# Side-chain swaps in an antibody Fv against a DUF488 domain-containing protein

Target, a DUF488 domain-containing protein: MNVYTYQIAKWRKVRQKHIFPLDTTIKSGEELLAPTWNMVMGHKAGAITDEQYEDAYMDILSERYAAFPDYFEWLTELDKVALGCYCPAGKFCHRHILVKFLKEITEVNYLGEIE

Starting Fv, numbered sequentially along each chain: VH: QVQLVQSGAEVKKPGSSVKVSCKASGGSFSNSAIGWVRQAPGQGLEWVGSVVLIRGKTNYARKFQGRVTITADKSSNIAYMELTSLRFEDTAVYYCARSKPYKTSKRFYSYFNGMDVWGQGTTVTVSS VL: QSALTQPPSASGSPGQSVTISCTGTYNGGEKLFFVSWYQQHAGKVPKLMIFEKNKRPSGVPDRFSGSKSGNTASLTVSGLQAEDEADYYCSSVRLKQKAWVFGGGTKLTVL

Structure prediction before any mutation:
Amino acid sequence: MNVYTYQIAKWRKVRQKHIFPLDTTIKSGEELLAPTWNMVMGHKAGAITDEQYEDAYMDILSERYAAFPDYFEWLTELDKVALGCYCPAGKFCHRHILVKFLKEITEVNYLGEIE
Amino acid sequence: QVQLVQSGAEVKKPGSSVKVSCKASGGSFSNSAIGWVRQAPGQGLEWVGSVVLIRGKTNYARKFQGRVTITADKSSNIAYMELTSLRFEDTAVYYCARSKPYKTSKRFYSYFNGMDVWGQGTTVTVSS
Amino acid sequence: QSALTQPPSASGSPGQSVTISCTGTYNGGEKLFFVSWYQQHAGKVPKLMIFEKNKRPSGVPDRFSGSKSGNTASLTVSGLQAEDEADYYCSSVRLKQKAWVFGGGTKLTVL
Repeated sequence: MNVYTYQIAKWRKVRQKHIFPLDTTIKSGEELLAPTWNMVMGHKAGAITDEQYEDAYMDILSERYAAFPDYFEWLTELDKVALGCYCPAGKFCHRHILVKFLKEITEVNYLGEIE
Repeated sequence: QVQLVQSGAEVKKPGSSVKVSCKASGGSFSNSAIGWVRQAPGQGLEWVGSVVLIRGKTNYARKFQGRVTITADKSSNIAYMELTSLRFEDTAVYYCARSKPYKTSKRFYSYFNGMDVWGQGTTVTVSS
Repeated sequence: QSALTQPPSASGSPGQSVTISCTGTYNGGEKLFFVSWYQQHAGKVPKLMIFEKNKRPSGVPDRFSGSKSGNTASLTVSGLQAEDEADYYCSSVRLKQKAWVFGGGTKLTVL
């Protein structure tokens, strides 16, 4: 599985490269890949650290993986995918944690941020 | 109250096969996973494999792949583990254990919630 | 060698707290998923004490607690009692293989 990350505003660059753009945001994206409102709000408020956020998000992803095997089978069969979020490149973001999770369930070649 | 009752102790020669049974009483397997875990004398716990009964899906530890077959019969509430090409190092107590489903949504369950009911164990001795 | 590392032994006096660690060591620190803890008294079958890192089955005293951070899980036994003397095993699930992995076990001695 060849995996990129991108900022959603740059979706045209993803399409131009013939990479499947995947929205991972809470409201408009893939629900099974999105973080929860509670963990996002807790992190923004300083109530949880980056490490606590990563642990919580990894646990939620593992629970969804066990519960929705057909979805993750479909996902892991994609050849080239770009994981999208609103966050600027280089900032702490759940899309980088999602790359780490995909490495726990399939062979992943992470090829970096698209612009 | 569910109990798991296993078949009796077995003495086998190297190169032979063993088939251990695990029967549920006081309840049903119907929504469970059945795992098989062994413990060699003086050693720790080692997972052999599991079957998810609703789907008939089996998973085996890599070291047993090709030598182990796990089956289950929902109608009789019996699960089986067969281990072939027995070696001296296969001497152990073999446990069956139930993994209770964890409901994650209305229709979906996880079977990774730990093994909450254990059989009494079946001693398999491999000796010439 | 086990992919989950536990200390081979731990000890405490009655009324004290003891913490047993469980660390994923495959590929330099494998993350743990669906962590469970089992108690096994000598000559007895294992008993599930903790599942999903920190949940207790019905009938397990609340002095048994679990936690997990990244590649390390912990079982804490507070208010240590003589009957807590047993072997303790952690387990995790390798998601790709859908395989259970057990730690090597920890012998807990109550002094």

The structures and binding effects below are presumably reasonable estimates, but all were computed and none was measured.

1. Light-chain K31R, in CDR-L1, scored above the starting design and became the baseline. The lysine had formed a salt bridge with target E54 and rested against M58. Arginine kept both contacts and added a bridge to target D55, probably because its broad guanidinium group can serve neighbouring carboxylates at once.

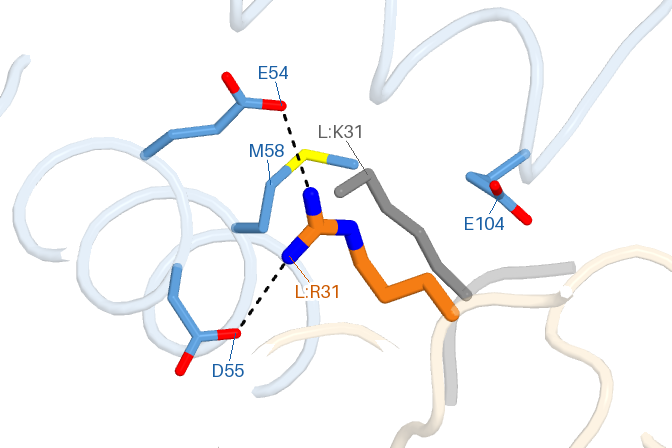
Light-chain K31R near target E54, D55 and M58, with the old side chain gray, the new one orange and target residues blue. These views use one predicted model apiece and draw its polar contacts as dashes; the discussion ignores those that don't recur across predictions.

2. Heavy-chain F112R, in CDR-H3, was far inferior by the score and was dropped. The phenylalanine had covered target A66, whereas arginine found no lasting partner. Heavy-chain F108 also lost target A67, F68 and P69, although heavy-chain Y102 reached A67 and heavy-chain R107 bridged to target D70. An alanine offers a charge nothing to pair with, so this spot seems to suit a nonpolar group.

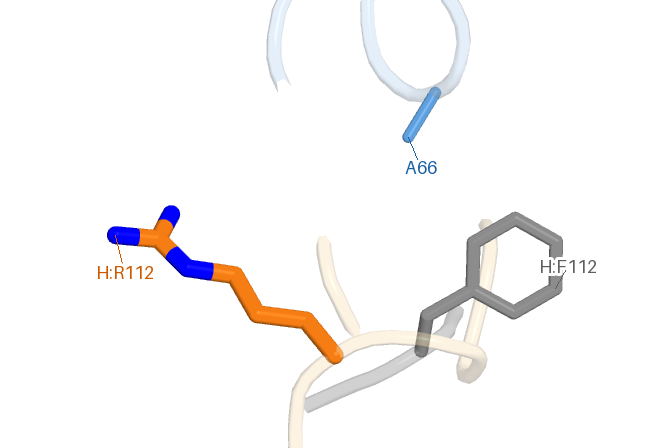
Heavy-chain F112R beside target A66.

3. Light-chain F33W, in CDR-L1, was expected to be a weaker binder than the baseline and was not kept. Tryptophan retained the phenylalanine's contacts with target M58, S62 and E104 and added F101, but its surroundings shifted. Light-chain R31 traded its bridge to target E54 for one to D59 and a hydrogen bond to the D55 backbone. Light-chain K68 lost its bridge to target D55, heavy-chain F108 left target P69, and light-chain E30 came close to the like-charged target E104. The larger ring may have cost its neighbours more than it gained.

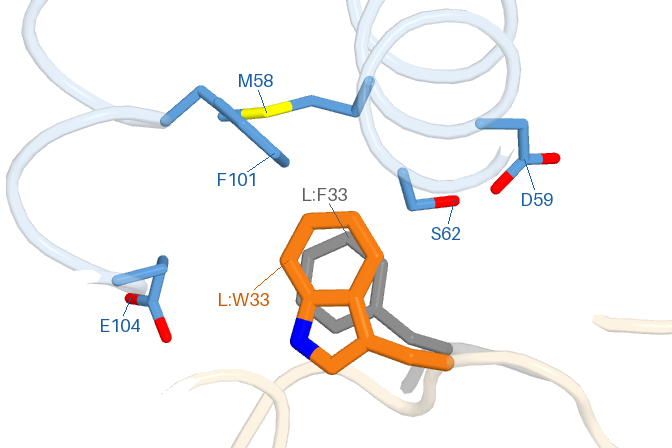
Light-chain F33W among target M58, S62, F101 and E104.

4. With light-chain F33M, the mutant scored far below the baseline and was discarded. The complex could no longer be modelled reliably, so no new contacts could be read. A flexible methionine may be a poor substitute for the flat ring that lay against target M58, S62 and E104.

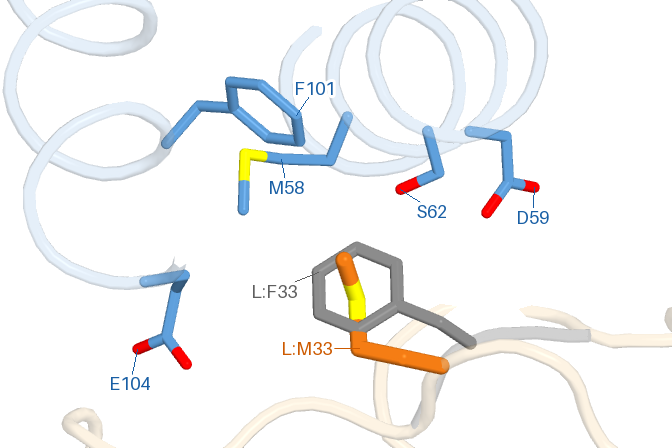
Light-chain F33M with target M58, S62 and E104.

5. Light-chain F33L was also far inferior by the score, leaving the baseline unchanged. Its placement on the target was again uncertain. Together with the tryptophan and methionine results, this suggested that the site depends on phenylalanine's size and shape as well as its hydrophobicity.

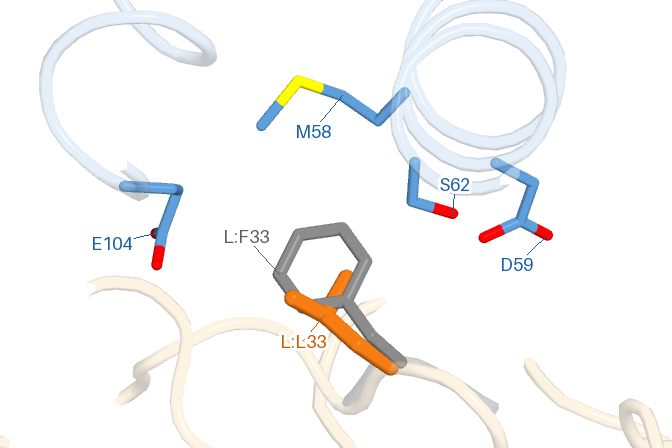
Light-chain F33L laid onto the earlier pose, near target M58, S62 and E104.

6. Light-chain L95P, in CDR-L3, was expected to be a much weaker binder and was set aside. The leucine had nestled against target Y65, F101 and I105, with a backbone hydrogen bond to Y65. The mutant gave no dependable binding geometry. Proline is shorter and constrains the backbone, so it could have disturbed both the fit and the loop.

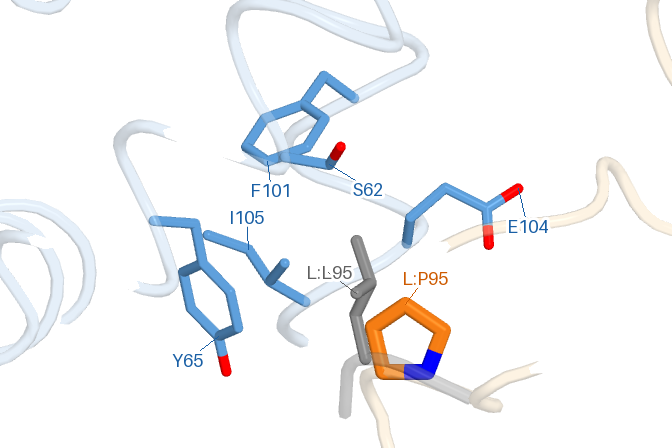
Light-chain L95P laid onto the earlier pose, near target Y65, F101 and I105.

7. Heavy-chain F108L+Y109F, both in CDR-H3, was superior by the score, and the pair entered the baseline. Heavy-chain F108 had touched target A67, F68 and P69, while the leucine kept only F68. Heavy-chain Y109 had grazed target A66, and without the hydroxyl the ring brushed A67 as well. These contacts did not explain the gain, and neither swap could be credited alone.

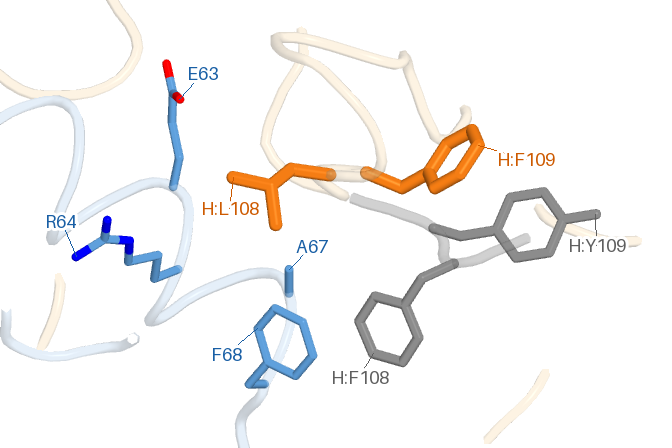
Heavy-chain F108L+Y109F near target A67 and F68, with the old binder laid onto the new pose.

8. Light-chain R31L scored below the baseline, so arginine stayed. Leucine still lay against target M58 and reached E104, but could not form the bridges to E54 and D55. Light-chain K68 also lost target D55 and light-chain F33 lost target M58, while light-chain S69 gained a hydrogen bond to D55. Nonpolar contact apparently did not make up for the missing charge at this acidic patch.

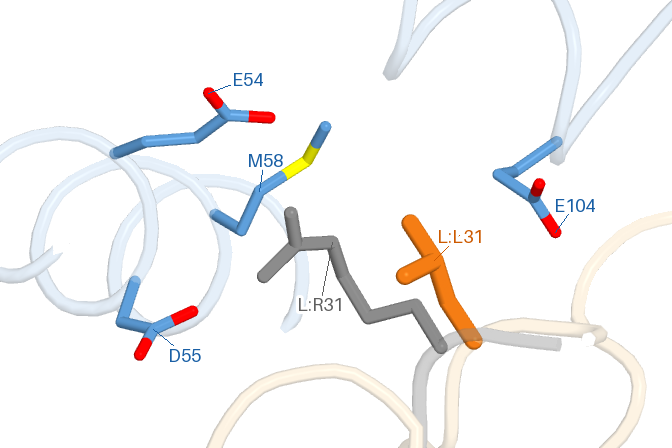
Light-chain R31L beside target E54, D55, M58 and E104.

9. Light-chain L95R was far inferior by the score and was abandoned. The leucine had sat among target S62, Y65, F101 and I105, and with arginine no trustworthy complex emerged. A long, charged side chain is probably hard to accommodate in this largely hydrophobic site.

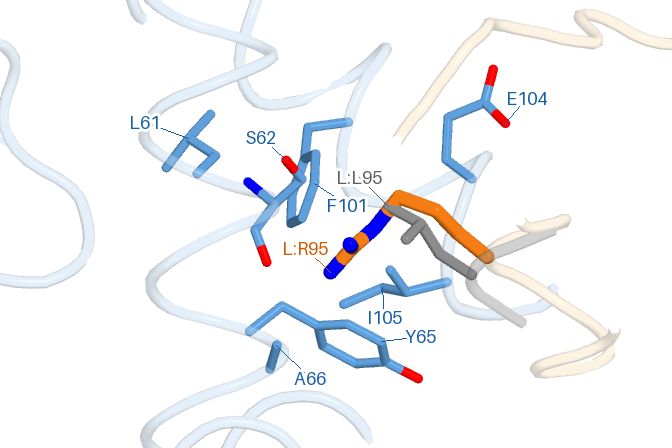
Light-chain L95R laid onto the earlier pose, among target S62, Y65, F101 and I105.

10. The light-chain L95F mutant scored far below the baseline and went no further. Phenylalanine preserved the nonpolar character, yet the binding mode was again unresolved. Taken with proline and arginine, it suggested that the space between target Y65, F101 and I105 is closely matched to leucine.

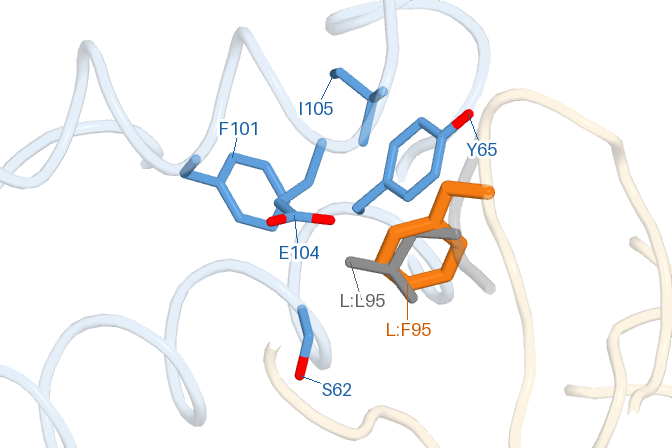
Light-chain L95F with target Y65, F101 and I105.

11. Light-chain R31L+F33Y was expected to be a much weaker binder, and neither swap was kept. The arginine's bridges to target E54 and D55 were no longer possible, and the ring facing M58, S62 and E104 gained a hydroxyl. The model was too uncertain to show new contacts. R31L alone had cost less, hinting that tyrosine added to the loss, though it was never tested by itself.

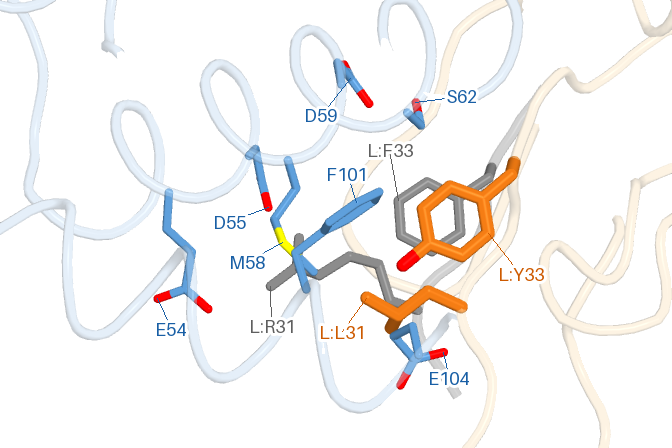
Light-chain R31L+F33Y near target E54, D55, M58, S62 and E104.

12. Light-chain K96N, in CDR-L3, was inferior by the score, so lysine remained. The lysine had run along target I105 and T106 to a salt bridge with E107, while its backbone hydrogen-bonded to that of E104. Asparagine kept only the I105 contact, presumably lacking both the reach and the charge.

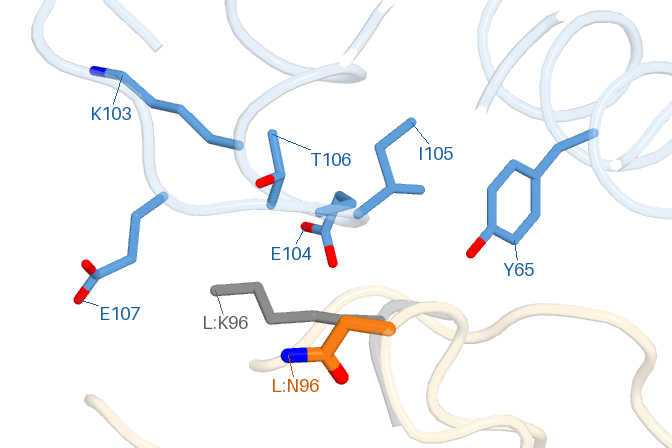
Light-chain K96N beside target E104, I105, T106 and E107.

13. Light-chain K96R scored about level with the baseline and was not adopted. Arginine reproduced the backbone bond to target E104, the contacts with I105 and T106 and the bridge to E107, against which it also rested. Either long, positive side chain seemed adequate here.

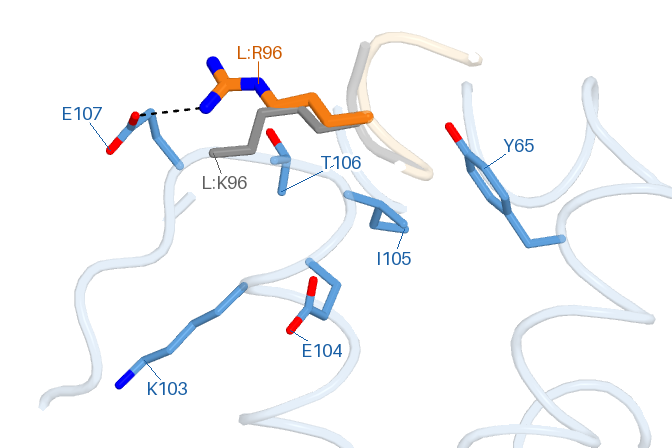
Light-chain K96R beside target E104, I105, T106 and E107.

14. Light-chain E52H, in CDR-L2, left the score essentially unchanged, and the baseline stood. The glutamate had been near the like-charged target E63. Histidine removed that pairing but formed no stable contact of its own, so the repulsion may have been minor.

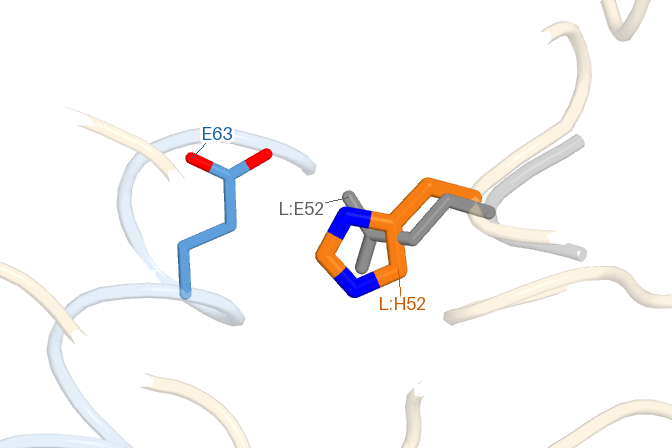
Light-chain E52H near target E63.

15. Heavy-chain Y111E, in CDR-H3, was expected to be a stronger binder and joined the baseline. Neither tyrosine nor glutamate held a consistent contact with the target. Elsewhere, heavy-chain R55 in CDR-H2 came to rest on target P69. An indirect effect on loop position is plausible, but the contacts did not establish a cause.

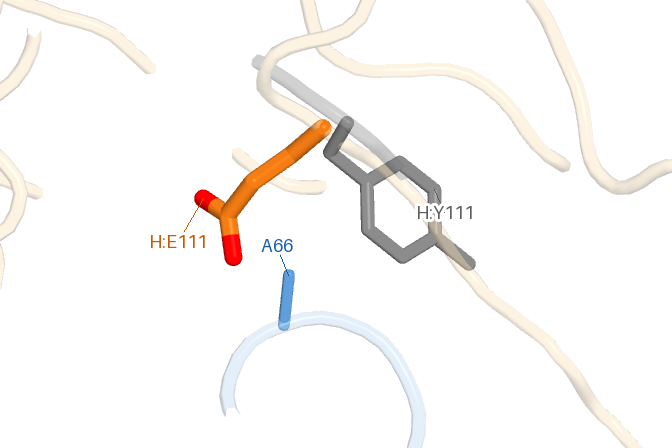
Heavy-chain Y111E with target A66.

16. Light-chain R31H+L95I scored far below the baseline and was rejected. Histidine replaced the salt bridges to target E54 and D55 with hydrogen bonds to D55 and D59, staying against M58. Isoleucine kept target Y65, F101, E104 and I105, but lost S62 and the backbone bond to Y65. Light-chain F33 gained target F101, while heavy-chain F112 left target A66. Both the lost charge and the altered branching could have contributed, and their effects were not separated.

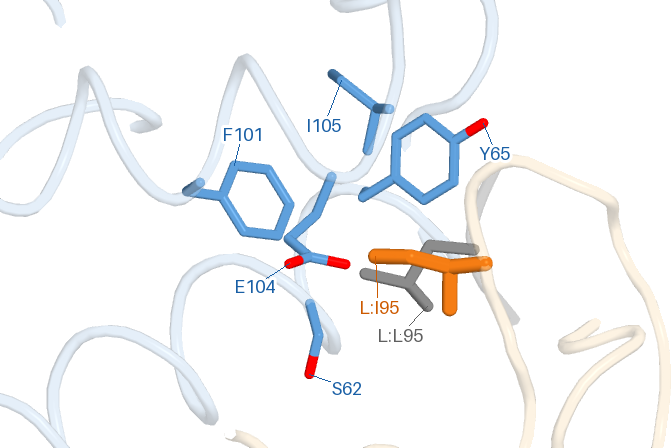
The light-chain L95I swap among target S62, Y65, F101, E104 and I105.

The best design was mutant 15, carrying light-chain K31R and heavy-chain F108L+Y109F+Y111E. It scored far above the start, with a confidently predicted interface.

Final sequence: VH: QVQLVQSGAEVKKPGSSVKVSCKASGGSFSNSAIGWVRQAPGQGLEWVGSVVLIRGKTNYARKFQGRVTITADKSSNIAYMELTSLRFEDTAVYYCARSKPYKTSKRLFSEFNGMDVWGQGTTVTVSS VL: QSALTQPPSASGSPGQSVTISCTGTYNGGERLFFVSWYQQHAGKVPKLMIFEKNKRPSGVPDRFSGSKSGNTASLTVSGLQAEDEADYYCSSVRLKQKAWVFGGGTKLTVL

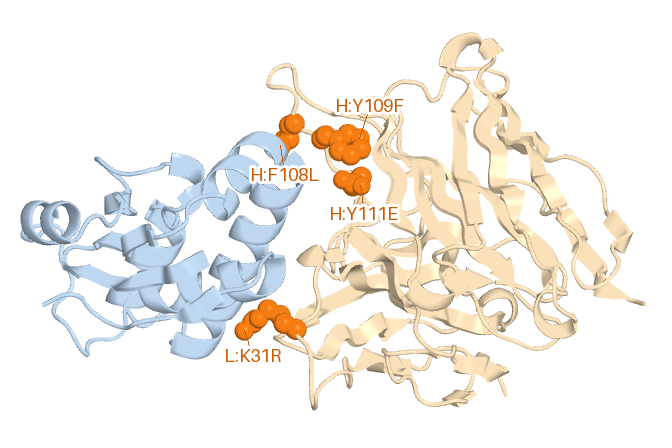
The final complex, with the target pale blue, the binder pale orange and side chains that differ from the start as orange spheres.

For this target, the predictions favor a closely fitted nonpolar centre flanked by positive charges. The centre wants leucine at light-chain 95, against target Y65, F101 and I105, and phenylalanine at light-chain 33, against target M58, S62 and E104. Every mutant that altered either position scored lower, even with similar side chains. Heavy-chain F112 over target A66 was also favored over arginine.

On the flanks, the predictions favor arginine at light-chain 31 for target E54 and D55, and lysine or arginine at light-chain 96 for target E107. Light-chain K53 and K68 also bridged to target D59, though neither was varied. Heavy-chain 108, 109 and 111 offered room for improvement, with no clear chemical rule. The swaps to avoid are those that reshape the central side chains, put a charge over target A66 or remove the positive charges facing the target's acidic residues.